# Reshaping a nanobody against a Sporocytophaga cytochrome

The target was a c-type cytochrome from Sporocytophaga, or possibly one domain of it. The binder was a 122-residue nanobody.

Target sequence: MNSKVVTVCLISIFLYNCNQIQKEAKDKVNISNDSLLKRGEYLVTIMACADCHSPKMKTDQGFVPDPDLTLSGHPSHKQLKDIDTSLTRTWAIFSEEGTASAGPWGVSYAANITSDPTGIGEWTQEQFNRAMKQGKYKGIEKARTLQPPMPWPSFAVLRDEDLKAIFTFLKSTKPIRNVPPDSKPRKDMNH

Starting nanobody: QVQLVESGGGLVQAGGSLRLSCAASGRTFGIKAMGWFRQAPGKERDIVAAIITKSGSPYYADSVKGRFTISRDNAKNTVYLQMNSLKPEDTAVYYCNALVYNGGTGFSYFSWGQGTQVTVSS

Structure prediction before any mutation:
Amino acid sequence: MNSKVVTVCLISIFLYNCNQIQKEAKDKVNISNDSLLKRGEYLVTIMACADCHSPKMKTDQGFVPDPDLTLSGHPSHKQLKDIDTSLTRTWAIFSEEGTASAGPWGVSYAANITSDPTGIGEWTQEQFNRAMKQGKYKGIEKARTLQPPMPWPSFAVLRDEDLKAIFTFLKSTKPIRNVPPDSKPRKDMNH
Amino acid sequence: QVQLVESGGGLVQAGGSLRLSCAASGRTFGIKAMGWFRQAPGKERDIVAAIITKSGSPYYADSVKGRFTISRDNAKNTVYLQMNSLKPEDTAVYYCNALVYNGGTGFSYFSWGQGTQVTVSS
């Protein structure tokens, strides 16, 4: 092949391949990101994360999730008080909004899982995976285990691609600033 | 309580189309999502498509992307599944379902329709 012909063909092939690679990469990224968001929203919805992680509002037809506070966790100002320590020895009880519970383990307040920095906004995928698969509080390697009723053992079987989809969706949520009260062991549940 | 009634199933040749409908009635104000699952003989019930009530965002299983379209008429509390380019492997009982928040218990539950048969002949 003539040297000048090979050079021109390689430059043309390179420019064509670069445009095709860039177009395919852009299309693949756009499709992949949109697909991840839709899959993540589907998974978060059917896993019912909002049942525990979303504050509720009272309507004339009962309690429903508050659309302004979706996934923001238990409201910081609503710490449970005067929990019946005798009843909770053998029973688990839930606040009427579903975002707080008490039982033999103590008291739990659902975390903020919105994209806000007080939620999961500054987490990495690795931290999220550790929280969901190993039950590590805030995804910190040596942290305590998440308390009931968070069912992380059931989530430990999620595929990595589904965890990526869930986290991608949670990172796309409306950021809502809220620091829920600290969950506590039984000995401290009324303090 | 939510009741779901499917319609639109039937027998169709490969390459053909069907449109399934699912009308919800009862306590529909708590519906968070509606969707379609299918169960072929001897197999588990699998997701086909879902639509999220709040966002209107659709979700599709990989096996049906580009061929099936889910849509919702919010005024009628009805979801539709337009099934195009049907294949024999799409043969199954198709179940409508809804995820419903129960404000009395604080938990969501699934409500299921009775199912409608879709048969795709070669």

The site combined a helical face, including target E41, Y42, T45, I46 and D51, with neighbouring strands and loops around K56 to P65. Numbering is sequential along each chain, rather than following an antibody scheme. All structures and outcomes here were computed by a structure prediction model, and real binding may differ.

## 1. P58E

Binder P58, in CDR2, only grazed target K38. With glutamate there, the modelled interface improved, and this became the working design. E58 also just brushed K38, so contacts did not explain the gain, though longer-range attraction to the lysine was possible.

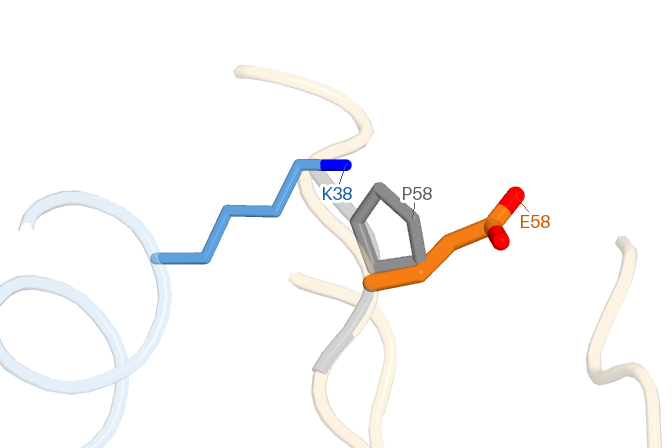
P58E beside target K38, with the old side chain gray, the new one orange and target residues blue. In every panel, a dashed line is a polar contact in that particular model; the description keeps to bonds found in a majority of the models.

## 2. I52F and Y101F

Binder I52, in CDR2, rested on target E41 and T45, while Y101, in CDR3, lay against D51, K56, V64 and P65. Computed binding fell sharply. The model could not place this mutant reliably, and either change might have been responsible.

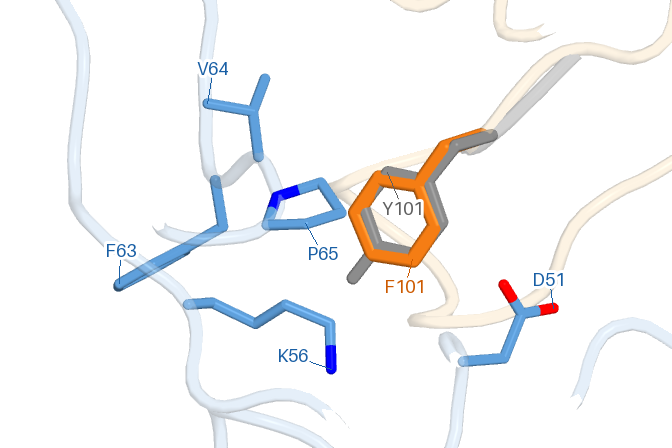
Y101F with target D51, K56, F63, V64 and P65.

## 3. A50W and I52N

In CDR2, binder A50 touched target Y42, close to I52 on E41 and T45. The modelled interface deteriorated severely, leaving no trustworthy arrangement. Tryptophan may have crowded the helix, or asparagine may have been too polar to replace isoleucine.

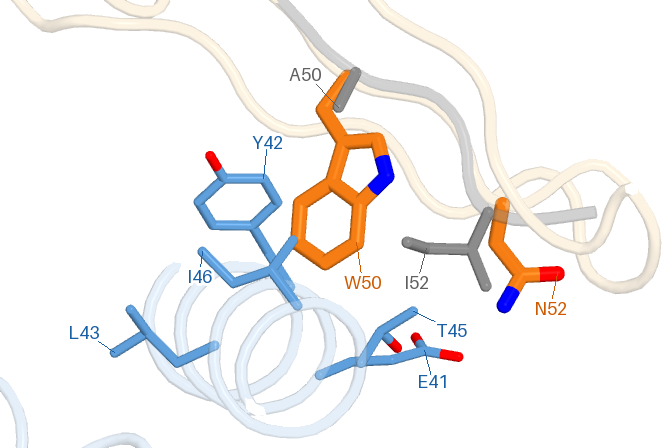
I52N and A50W laid onto the earlier pose, with target E41, Y42, L43, T45 and I46.

## 4. A33L and F107R

Binder A33, in CDR1, scarcely reached target T45, and F107, in CDR3, leaned on F94. Computed binding went up, and both changes were carried forward. L33 now packed against Y42 and T45, while R107 only skimmed D51, C52 and F94. Leucine plausibly filled spare room against the helix, although the pair could not be separated.

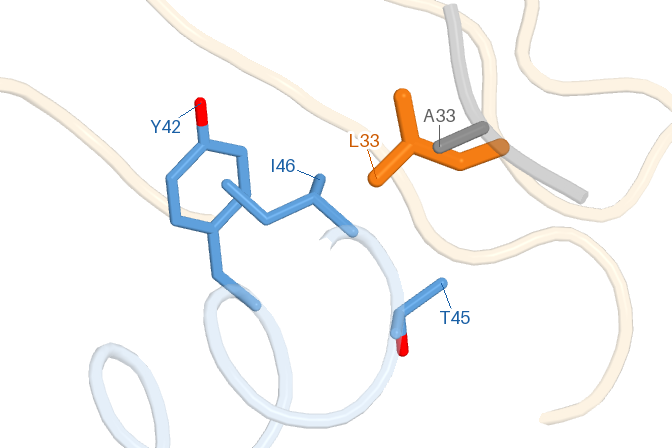
A33L with target Y42, T45 and I46.

## 5. K54Q and S108H

Binder K54, in CDR2, touched target P67 and hydrogen-bonded to its backbone and to T70. S108, in CDR3, had backbone and side-chain hydrogen bonds with D51. Computed binding dropped steeply.

Q54 hardly reached P67. H108 met A48 and D51 and kept a hydrogen bond to the latter, but the backbone bond disappeared. Binder K32 also lost its salt bridge to D51, and Y101 left K56 and P65. The bulkier histidine may have disturbed this region, though the lost lysine contacts could also have mattered.

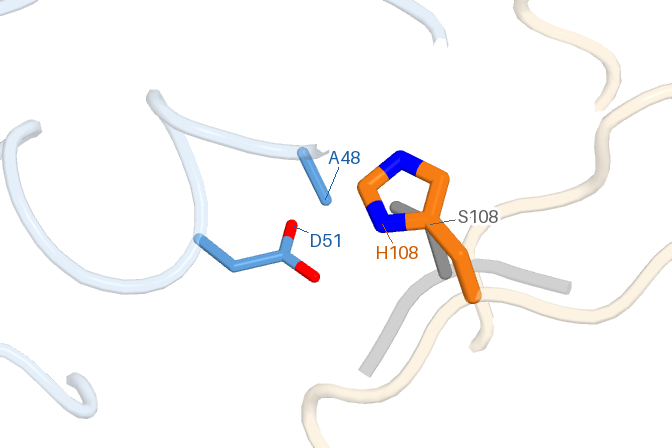
S108H with target A48 and D51.

## 6. L33D

Binder L33 sat against target Y42 and T45. Aspartate made the modelled interface much worse. D33 kept T45 but lost Y42, suggesting that a short, charged side chain was a poor substitute for nonpolar packing on the ring.

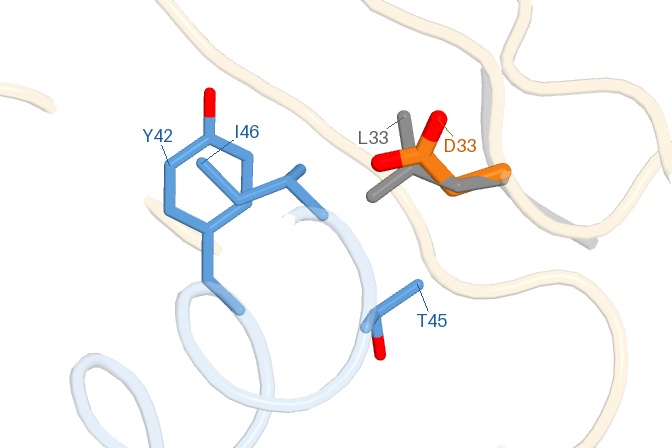
L33D with target Y42, T45 and I46.

## 7. S57T and L99M

Binder S57, in CDR2, hydrogen-bonded to target E41, and L99, in CDR3, touched T45. Computed binding was essentially unchanged, and neither change was kept. T57 preserved the bond and added packing on K38 and E41, while M99 extended to I46 and A48. The extra contacts brought no evident benefit.

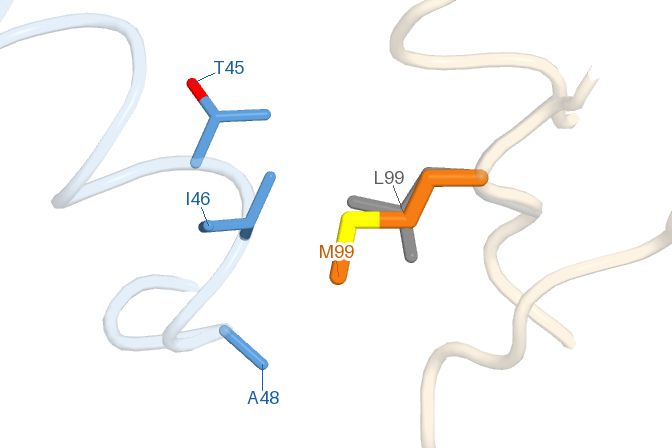
L99M with target T45, I46 and A48.

## 8. Y59Q and S108L

Binder Y59, in CDR2, lay across target K38, R39 and Y42, while S108 bonded to D51. The modelled interface deteriorated badly, and no dependable complex emerged. Glutamine removed a broad aromatic surface and leucine removed a hydroxyl beside an aspartate; either loss could have been costly.

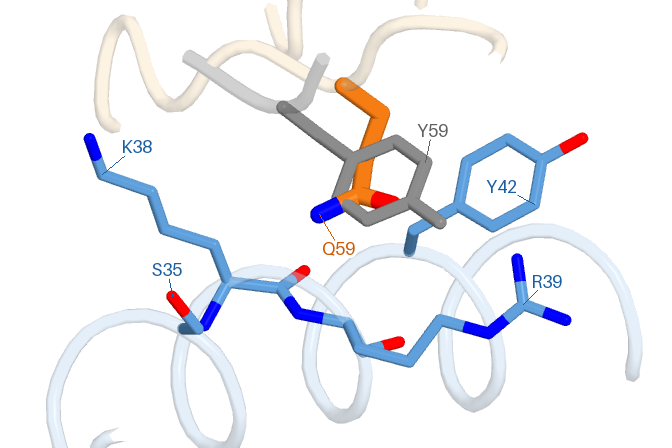
Y59Q with target S35, K38, R39 and Y42.

## 9. L33K and E58T

Binder L33 packed on target Y42 and T45, whereas E58 had only a glancing contact with K38. Computed binding went far down, with the nanobody's position uncertain. Like aspartate, lysine may have put a charge where nonpolar packing was preferred, but E58T could have contributed.

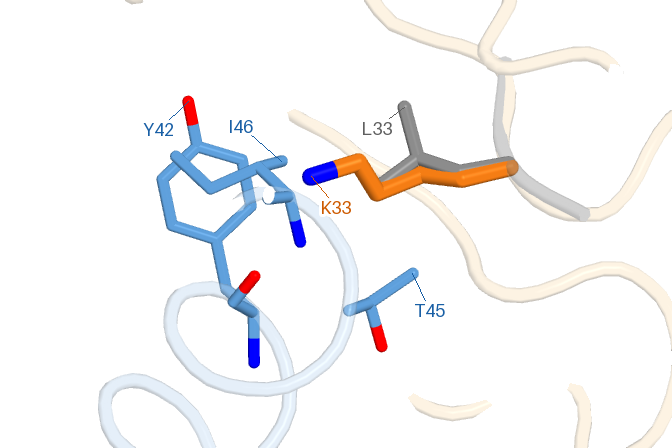
L33K laid onto the earlier pose, with target Y42, T45 and I46.

## 10. Y101R

Binder Y101 by now spanned target D51, K56, F63, V64 and P65. With arginine, the modelled interface deteriorated. R101 retained V64 and P65 and hydrogen-bonded to the F63 backbone, and binder R107 settled onto F94, but packing on D51, K56 and F63 was lost. A flat ring probably covered this patch better than a flexible, charged chain.

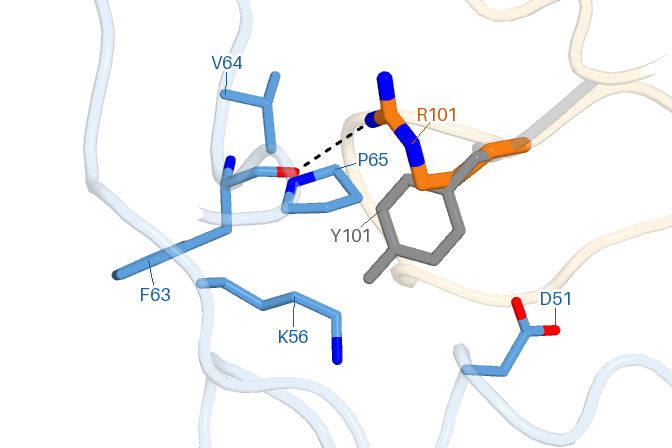
Y101R with target D51, K56, F63, V64 and P65.

## 11. F29S

Binder F29, in CDR1, touched target Q61 and V64. Computed binding held about level, and the working design stayed as it was. S29 made no consistent target contact, so the phenylalanine's packing appeared dispensable.

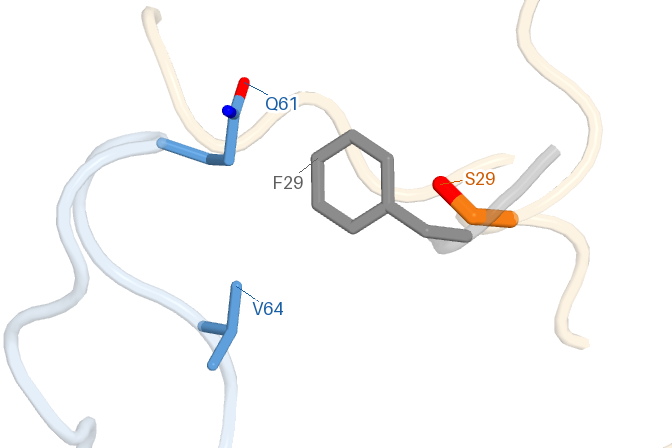
F29S with target Q61 and V64.

## 12. I52Y

This mutant changed only binder I52, which rested on target E41 and T45. A large fall in computed binding followed, and the model found no convincing placement. Phenylalanine and asparagine here had accompanied similar falls, suggesting a need for a compact, nonpolar side chain.

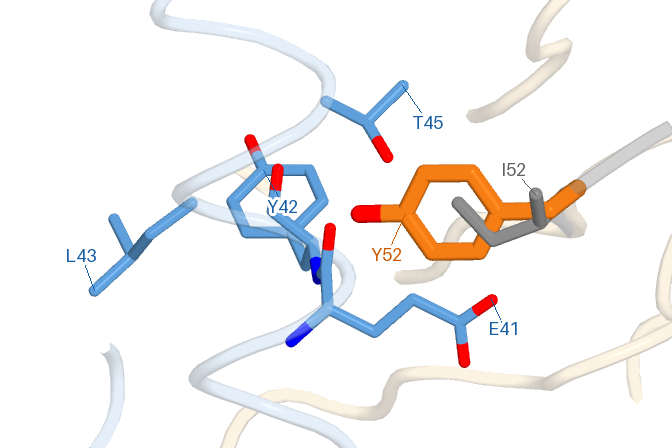
I52Y laid onto the earlier pose, with target E41, Y42, L43 and T45.

## 13. K32Y

Binder K32, in CDR1, formed a salt bridge with target D51. The modelled interface deteriorated drastically, with no reliable binding geometry. Tyrosine could not supply the positive charge, and its ring may also have been hard to accommodate.

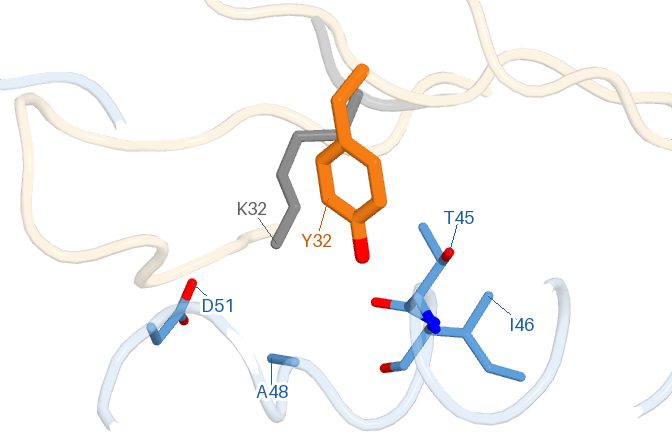
K32Y laid onto the earlier pose, with target T45, I46, A48 and D51.

## 14. Y101F

Binder Y101, lying over target D51, K56, F63, V64 and P65, was here changed to phenylalanine on its own. Computed binding hardly moved, and tyrosine was retained. F101 kept those contacts except F63, implying that the ring mattered more than the hydroxyl. This also pointed to I52F as the likelier problem in mutant 2, albeit in an earlier background.

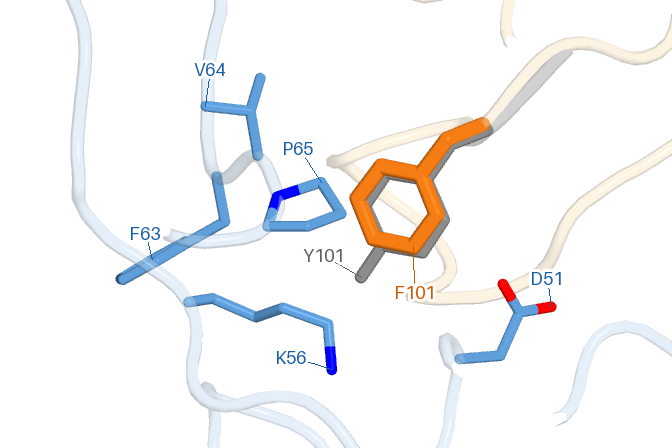
Y101F with target D51, K56, F63, V64 and P65.

## 15. S57T and G103P

Binder S57 hydrogen-bonded to target E41, and G103, in CDR3, was only just in reach of F63. The modelled interface improved, and both changes entered the working design.

T57 again kept the bond and packed on K38 and E41. P103 lay against Q61, G62 and V64, while binder Y101 gained a hydrogen bond to the F63 backbone. Proline may have stiffened CDR3 while adding contact surface. Since S57T had brought no gain alongside L99M, G103P was the likelier contributor, though it was never tested alone.

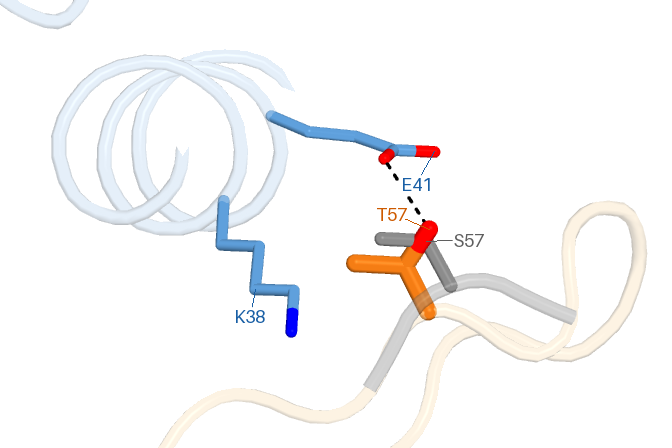
S57T with target K38 and E41.

## 16. S55Y and G106K

Binder S55, in CDR2, hydrogen-bonded to target E41, and G106, in CDR3, grazed D51. There was no appreciable shift in computed binding, so neither change was adopted. Y55 lost the bond and barely met E41. K106 reached F63, E96 and E97 and bonded to the E96 backbone, while binder I52 gained contact with Y42 and Y59 with K38. Gains and losses may have cancelled.

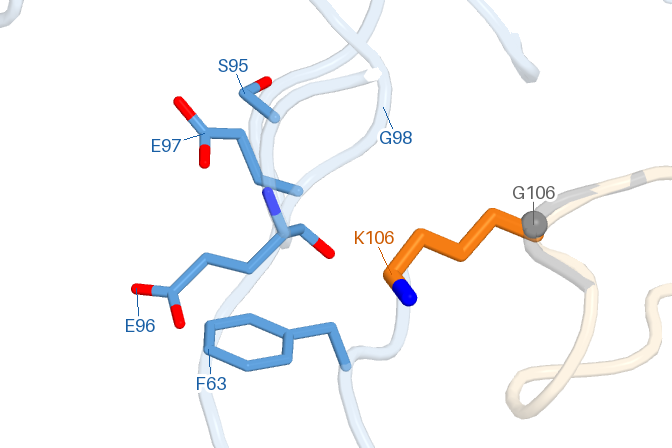
G106K with target F63, S95, E96, E97 and G98.

## The final design

The best design was mutant 15, carrying A33L, S57T, P58E, G103P and F107R. Its computed binding was far above that of the starting nanobody, and its interface was predicted with confidence.

Final nanobody: QVQLVESGGGLVQAGGSLRLSCAASGRTFGIKLMGWFRQAPGKERDIVAAIITKSGTEYYADSVKGRFTISRDNAKNTVYLQMNSLKPEDTAVYYCNALVYNPGTGRSYFSWGQGTQVTVSS

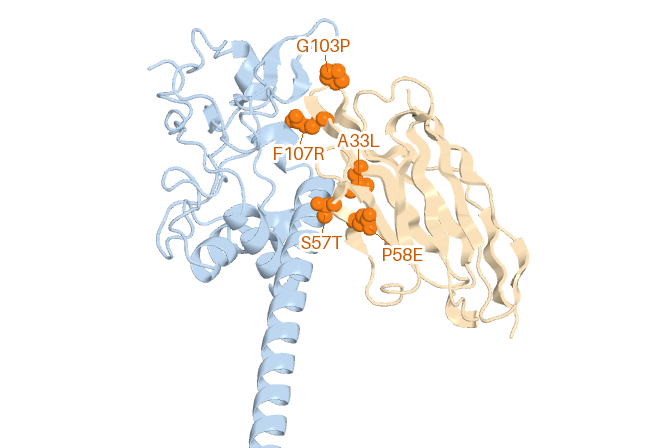
The final complex, with the target pale blue, the binder pale orange and side chains that differ from the start as orange spheres.

## What this target wants from a binder

On the helical face, the predictions favored nonpolar packing: binder L33 on target Y42 and T45, and compact I52 beside E41. Binder I47, A50 and Y59 also covered Y42, with L99 on T45 and F110 on I46, although none was tested alone.

At the target's acidic residues, the predictions favored a positive K32 and a small, hydrogen-bonding S108 facing D51, while binder S55 and T57 offered hydroxyls to E41. Over the strands, they favored an aromatic ring at binder position 101, either tyrosine or phenylalanine, and probably proline at 103. Glutamate at 58 helped for unclear reasons, and F29 appeared optional.

The changes to avoid were a charge at binder position 33, an aromatic ring at 32 or 52, and arginine at 101. Bulk at 50 or 108, asparagine at 52 and glutamine at 54 or 59 were also suspect, but were seen only in paired changes. Added contacts alone did not guarantee better predicted binding.